Target: Activator of Hsp90 ATPase-like protein, from Rhodobacterales

Target sequence: MTDTKTLTFSRTLAADPDRVATALTNAAARMEWGTPDADMVVLIDGQPDPAPGVREVSTCGPRDNPYVTVHTDWIEITPSRISYAETLIAEGDAFATSLAIFTLTATGARTDLDATILVASFAGEEALAEVEGGWTHTIESLSQYVA

Starting binder: SDDDFDEEELEALMEVIRLAKEVIEEEEENGGGDDPAEDVREVLEALLRILKRRYPDNPEFFEFYDRFFS

Backbone model:
Amino acid sequence: MTDTKTLTFSRTLAADPDRVATALTNAAARMEWGTPDADMVVLIDGQPDPAPGVREVSTCGPRDNPYVTVHTDWIEITPSRISYAETLIAEGDAFATSLAIFTLTATGARTDLDATILVASFAGEEALAEVEGGWTHTIESLSQYVA
Amino acid sequence: SDDDFDEEELEALMEVIRLAKEVIEEEEENGGGDDPAEDVREVLEALLRILKRRYPDNPEFFEFYDRFFS
């Protein structure tokens, strides 16, 4: 049974759009800010540079056992939009996929970020809520990271 | 370690594509113009262009693209 939800976030970020786009795509930046929870890690190593149609394979999870494999399939990387599909895999099974869309609008030296995230859970409503919580946390973390 | 979608993962991706379709269709039915639906439409088109190129023998991506973007 597939459970779905559309999430929206809007933030004014204290950085110009190029710096926000770099934070959204650069592996080192994402390992620093991109965890779904403060007790989790994101590990991205030896992956190709982000580009449309390119897959990045990473891991995330608890610091002592980051057991989730993450496939990030980049769709658009432009000055005004970053988008990708993100599939979460545990024990060999894809349990959730998100389509993430970040629109970046310059406002002076700052960025208005609008995020639309389409989430599908294949592991029930509890997993959907966990994925939603993870997105909420990472949007807040991004806001703090670029400030 | 390959950069292609396996069968399970492609099925998962198709579910988010179906959700994107529903978002777009609901906005059209309700007299849309909502900014999220427009962004979803543009990203879905970009995604389907990638999938059509990568899986040229899968008619579902071509049929989906033709329905929404031709």

All structures and outcomes here are computational predictions, not assay results.

## Design 1

Q: What happens with binder swaps D to E at position 2, E to K at 9 and R to P at 18?

A: They are predicted to be harmful, so the reference (the best design so far) remains the starting binder. Binder E9 forms a salt bridge with target R55 and a hydrogen bond with H71; lysine loses both and brings like charges together. Proline may also disturb the first helix.

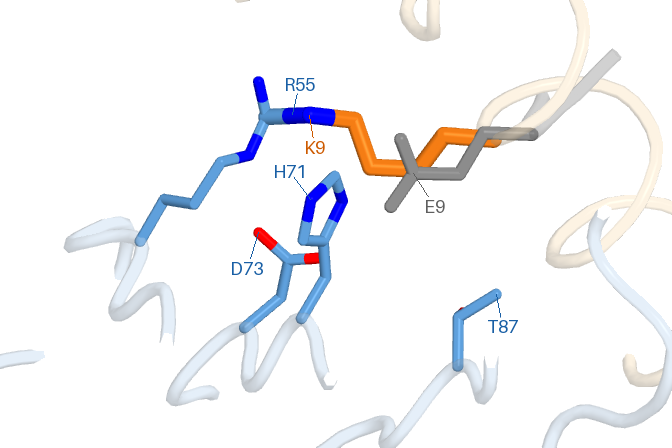
E to K at 9 near target R55, H71 and D73, with the old side chain gray, the new orange and target residues blue. These views use one predicted model apiece and draw its polar contacts as dashes; only those that persist from model to model count as bonds in the text.

## Design 2

Q: What about L to H at position 19, V to L at 23 and V to R at 43?

A: This set is predicted to be very harmful. Binder H19 gains a hydrogen bond to target T6. However, R43 gives up valine's packing on target I75 and L99, and its salt bridge with E76 comes with likely repulsion from R81.

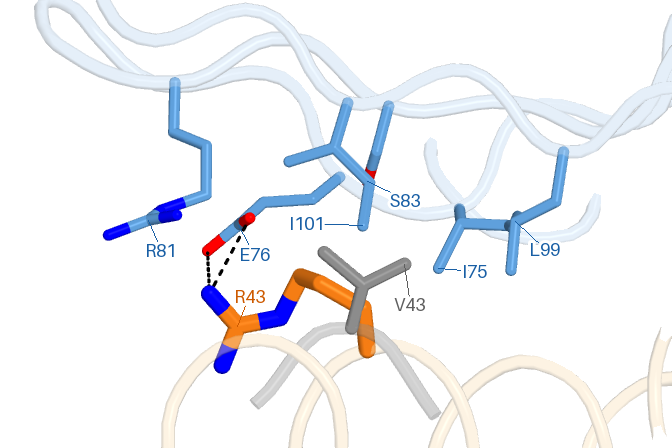
V to R at 43 among target I75, E76, R81 and L99.

## Design 3

Q: How do E to G at position 9 and L to V at 13 fare?

A: The pair is predicted to be harmful. Glycine loses the bonds to target R55 and H71 and may loosen the helix. Position 13 only grazes the target with either residue.

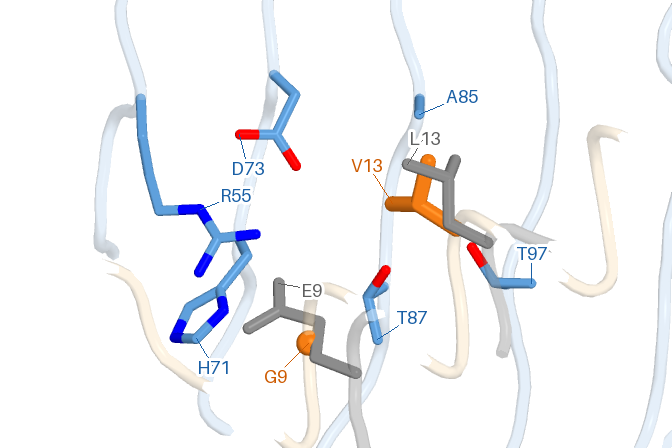
E to G at 9 and L to V at 13, near target R55, H71 and A85.

## Design 4

Q: What follows from E to W at position 9, D to Y at 39 and V to E at 43?

A: The predicted effect is harmful. Binder W9 and Y39 hydrogen-bond to target D73 and T116 but forfeit salt bridges with R55 and R81. Binder E43 pairs with target R81, yet sits near negative E76 and loses packing on I75 and L99.

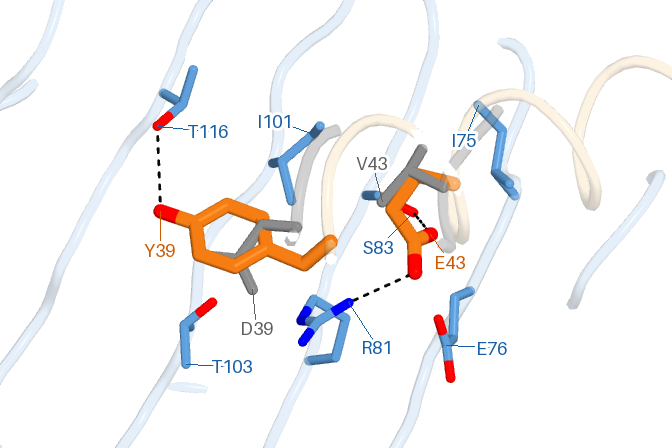
V to E at 43 and D to Y at 39, near target E76, R81 and T116.

## Design 5

Q: What about E to V at position 15, V to N at 16 and A to H at 46?

A: These are predicted to be harmless, leaving the reference as it is. The binder loses packing on target T2 and L99, perhaps offset by hydrogen bonds from its N16 to target T97 and its H46 to target E76.

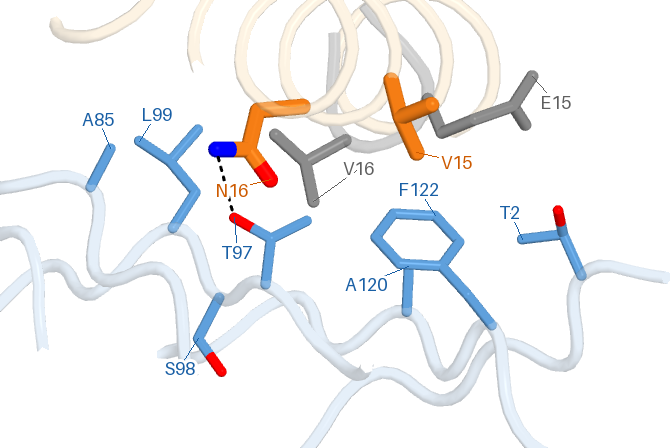
V to N at 16 and E to V at 15, near target T2, T97 and L99.

## Design 6

Q: How do E to D at position 15 and A to L at 20 fare?

A: Together they are predicted to be very harmful. Binder D15 hydrogen-bonds to target T2, and L20 packs against target L99 and L118. These apparent gains leave the result unexplained, though leucine may be too bulky here.

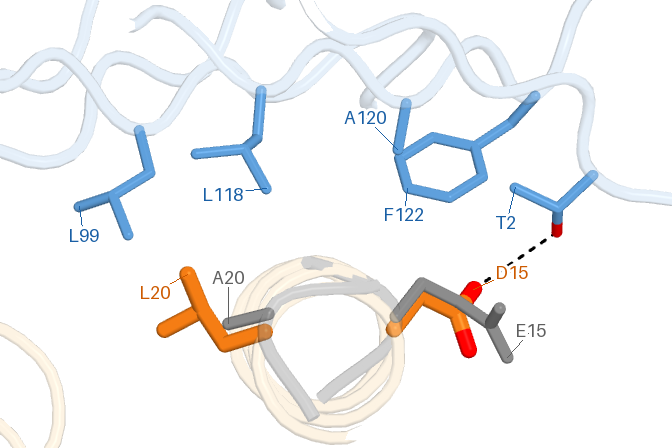
E to D at 15 and A to L at 20, near target T2, L99 and L118.

## Design 7

Q: What happens with E to W at position 9 and I to F at 50?

A: The prediction is very harmful. Tryptophan again sacrifices the salt bridge with target R55. In the second helix, binder I50 rests on target G53 and I75, whereas the rigid phenylalanine ring only brushes G53.

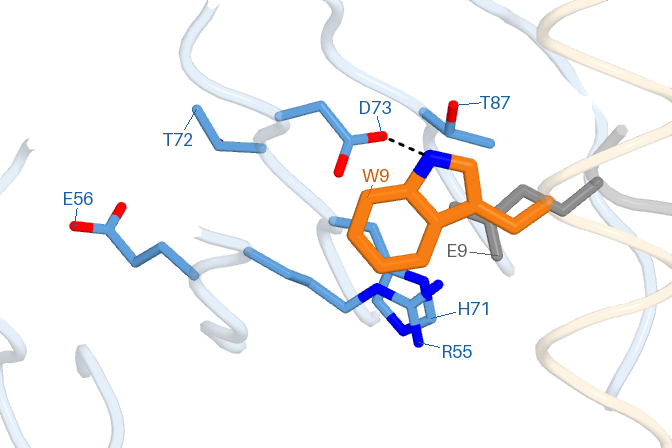
E to W at 9 near target R55, H71 and D73.

## Design 8

Q: What about L to A at position 13, R to G at 18 and A to G at 20?

A: The trio is predicted to be harmful. These positions have little or no target contact, so the cost may come from two flexible glycines destabilizing the first helix.

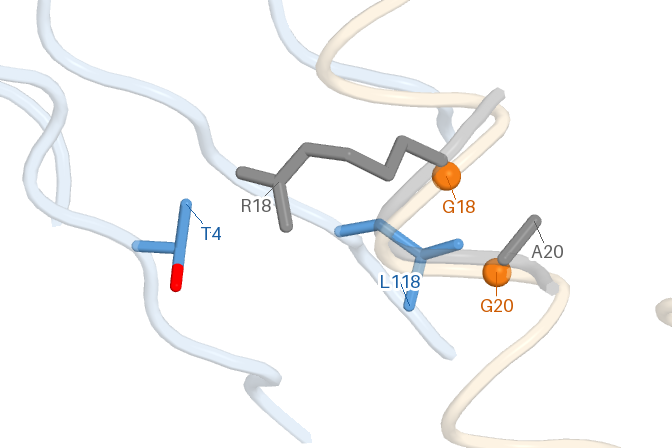
A to G at 20 and R to G at 18, with target T4 and L118.

## Design 9

Q: What do D to N at position 39 and E to Y at 42 do?

A: They are predicted to be harmless and are not kept. Both salt bridges to target R81 disappear, but asparagine hydrogen-bonds to it and tyrosine packs against it and E76. Neither charge seems essential.

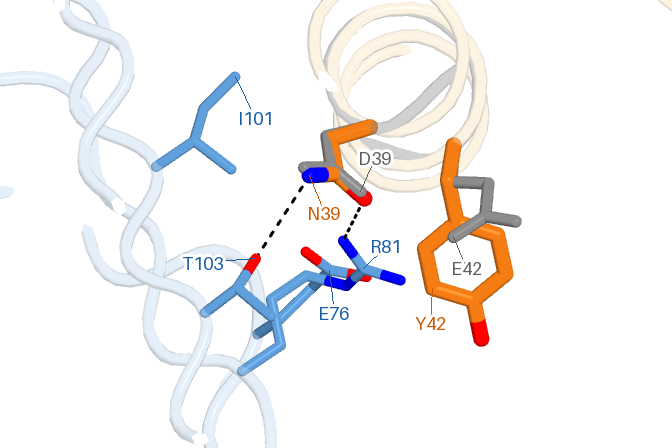
D to N at 39 and E to Y at 42, near target E76 and R81.

## Design 10

Q: How do A to M at position 20, P to T at 36 and E to W at 42 fare?

A: The combination is predicted to be harmful. Binder T36 gains contact with target T116, and W42 replaces the salt bridge to target R81 with packing. Binder M20 presses on target L99 and L118, as leucine did, again suggesting crowding.

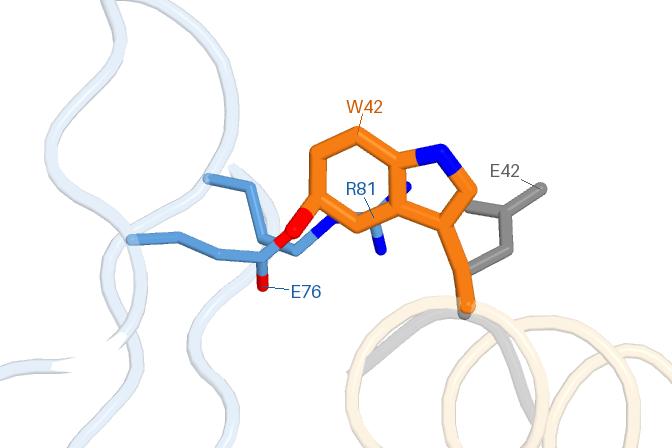
E to W at 42 near target E76 and R81.

## Design 11

Q: What about L to Y at position 19 and V to T at 43?

A: The pair is predicted to be helpful, and this becomes the reference. Tyrosine keeps leucine's packing on target T4 and L118, reaches K5, and hydrogen-bonds to T6's side chain and backbone. Threonine, shaped like valine, retains target I75, L99 and I101 while adding hydrogen bonds to E76 and R81. Either swap or both could be responsible.

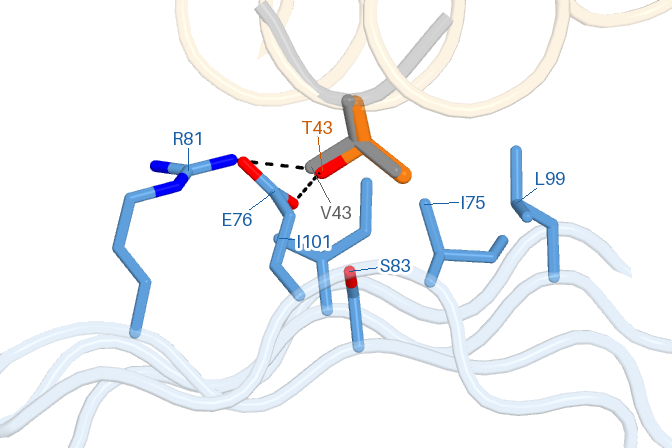
V to T at 43 among target I75, E76, R81, L99 and I101.

## Design 12

Q: What follows from D to G at position 3, F to M at 5 and R to K at 54?

A: These are predicted to be helpful, and all three join the reference. Binder G3 and M5 only skim target R55, and K54 keeps arginine's hydrogen bond to the backbone of target G53. The contacts do not explain the gain.

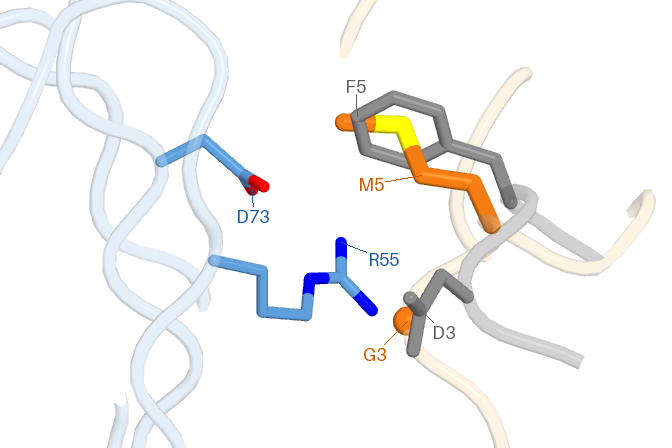
F to M at 5 and D to G at 3, near target R55 and D73.

## Design 13

Q: How do D to N at position 6, A to Q at 12 and D to E at 39 fare?

A: Their predicted effect is harmless, so the reference stands. Position 6 makes no lasting contact, glutamine still rests on target F122, and glutamate preserves the salt bridge with target R81.

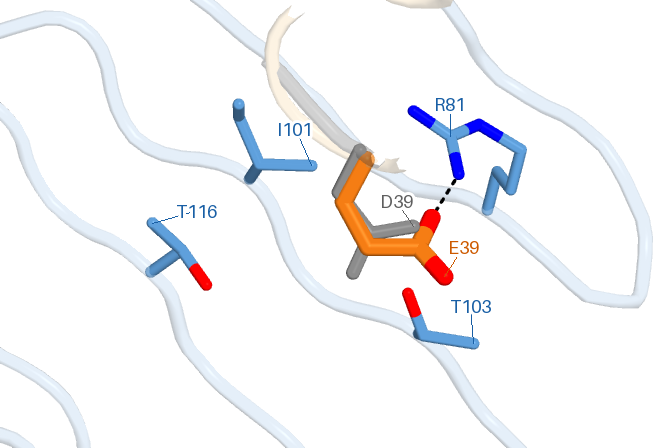
D to E at 39 near target R81 and T103.

## Design 14

Q: What about D to P at position 34, D to E at 39 and E to A at 42?

A: This set is predicted to be harmless and is left behind. Binder P34 lies in a loop without steady target contact. Alanine loses a salt bridge to target R81 but removes a negative charge near E76, which may compensate.

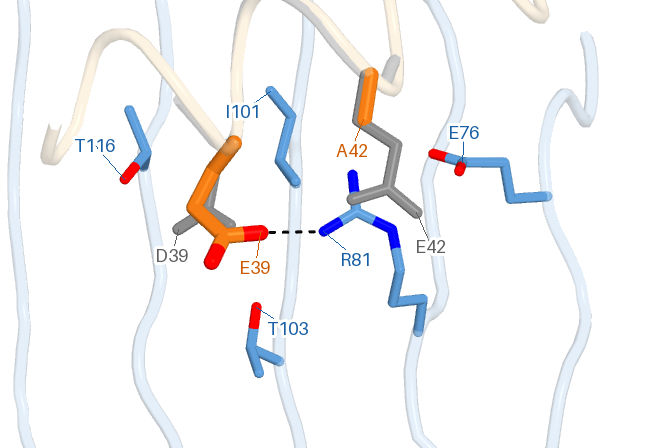
D to E at 39 and E to A at 42, near target E76 and R81.

## Design 15

Q: What happens with E to D at position 9, A to R at 20 and V to A at 23?

A: They are predicted to be very harmful. No reliable bound arrangement emerges, so explanations are tentative. Aspartate may fall short of target R55 and H71, and arginine may crowd target L99 and L118.

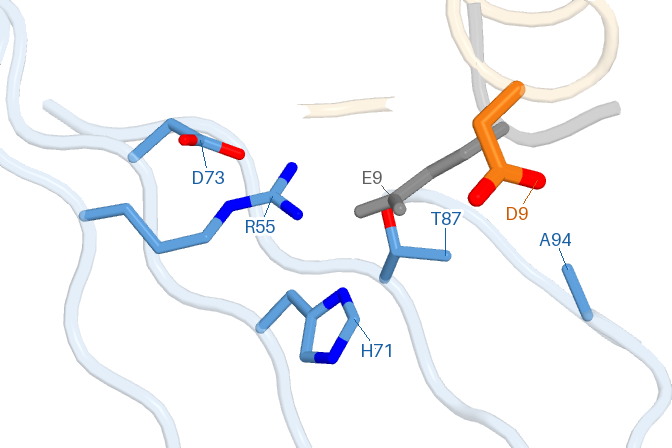
E to D at 9, overlaid on the reference's pose, near target R55 and H71.

## Design 16

Q: What do D to E at position 4 and E to A at 42 do?

A: Both together are predicted to be harmless, and neither is kept. Either acid at 4 only grazes target R55, and the salt bridge from 42 to target R81 again looks dispensable.

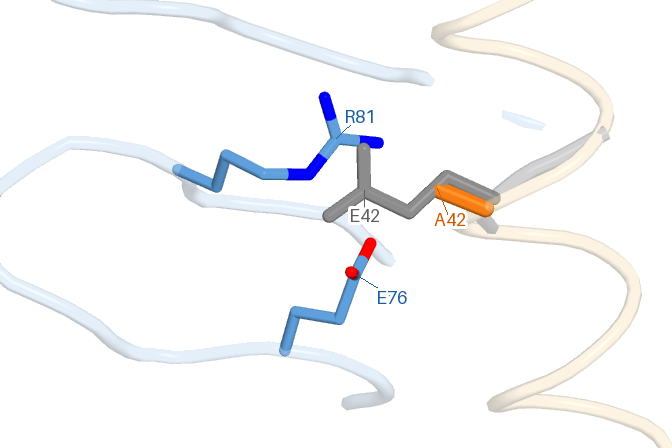
E to A at 42 near target E76 and R81.

## Design 17

Q: How do A to Q at position 12 and D to E at 39 fare?

A: The prediction is harmless, with no change of reference. Contacts with target F122 and R81 persist, and glutamate also reaches T103. Design 13 differs only at position 6, so that swap appears neutral.

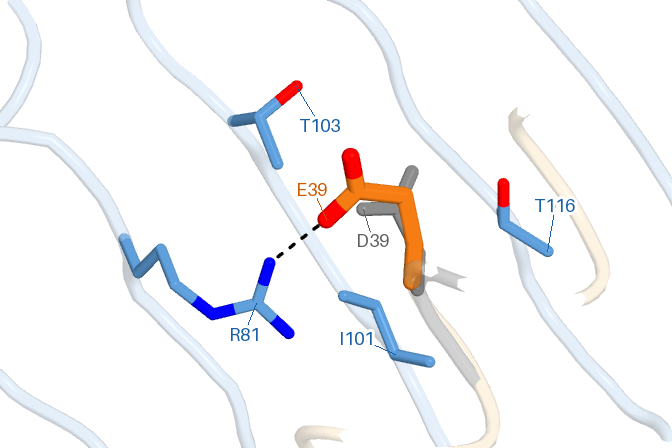
D to E at 39 with target R81, I101 and T103.

## Design 18

Q: What about E to M at position 8, A to R at 20 and L to K at 47?

A: The trio is predicted to be very harmful. Methionine loses a hydrogen bond to target A94's backbone. Arginine and lysine place charges against hydrophobic target L118 and I75, where shedding water is probably costly.

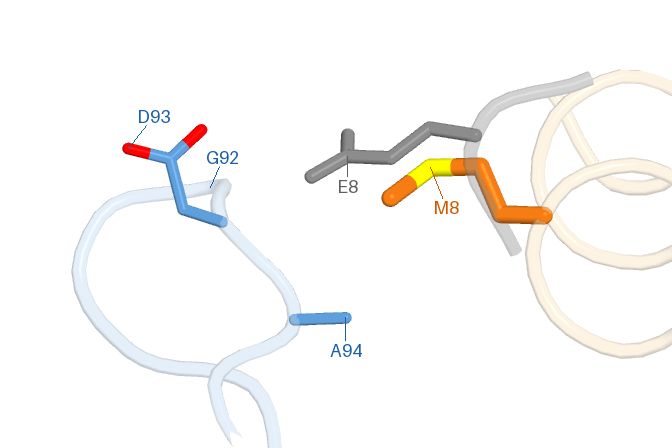
E to M at 8 near target G92, D93 and A94.

## Design 19

Q: What follows from P to S at position 36 and E to K at 42?

A: The pair is predicted to be harmless and is not adopted. Serine just brushes target T116. Lysine lies against target R81 despite their like charges, suggesting that position 42 is forgiving.

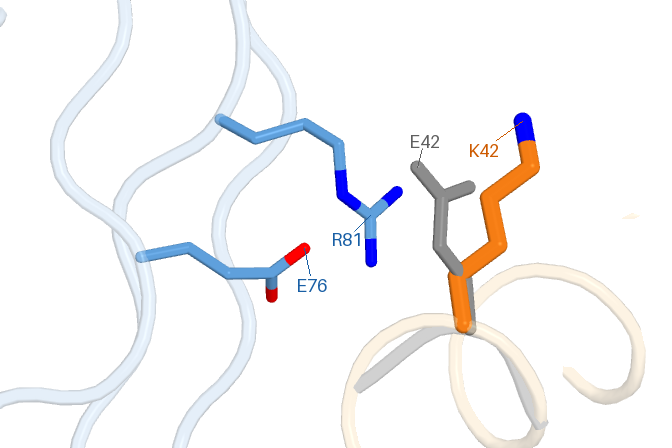
E to K at 42 near target E76 and R81.

## What the target wants

Design 12 is the overall best, carrying G3, M5, Y19, T43 and K54, and its predicted interface is confident.

Final binder: SDGDMDEEELEALMEVIRYAKEVIEEEEENGGGDDPAEDVRETLEALLRILKRKYPDNPEFFEFYDRFFS

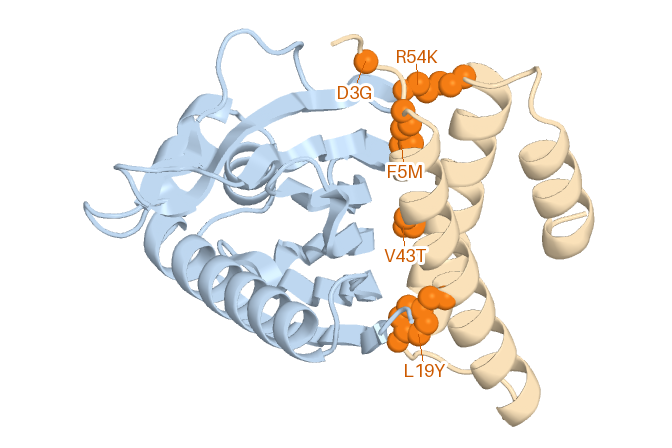
The final complex, with the target pale blue, the binder pale orange and side chains that differ from the start as orange spheres.

The predictions favor two helices lying on the target's strands, though grouped swaps make individual preferences inferences. In the first helix, they favor glutamate at 9 for target R55 and H71, and tyrosine at 19 to pack on L118 and hydrogen-bond to T6. Alanine suits position 20: every design changing it fares worse.

In the second helix, they favor small, polar threonine at 43, between the target's hydrophobic I75, L99 and I101 and its charged E76 and R81. Aliphatic side chains at 40, 47 and 50 cover target I101 and I75. Position 39 accepts aspartate, glutamate or asparagine facing target R81, while 12 and 42 tolerate variety.

The predictions argue against replacing binder E9, adding bulk at 20, placing charges at 43 or 47, and putting glycine or proline within the first helix.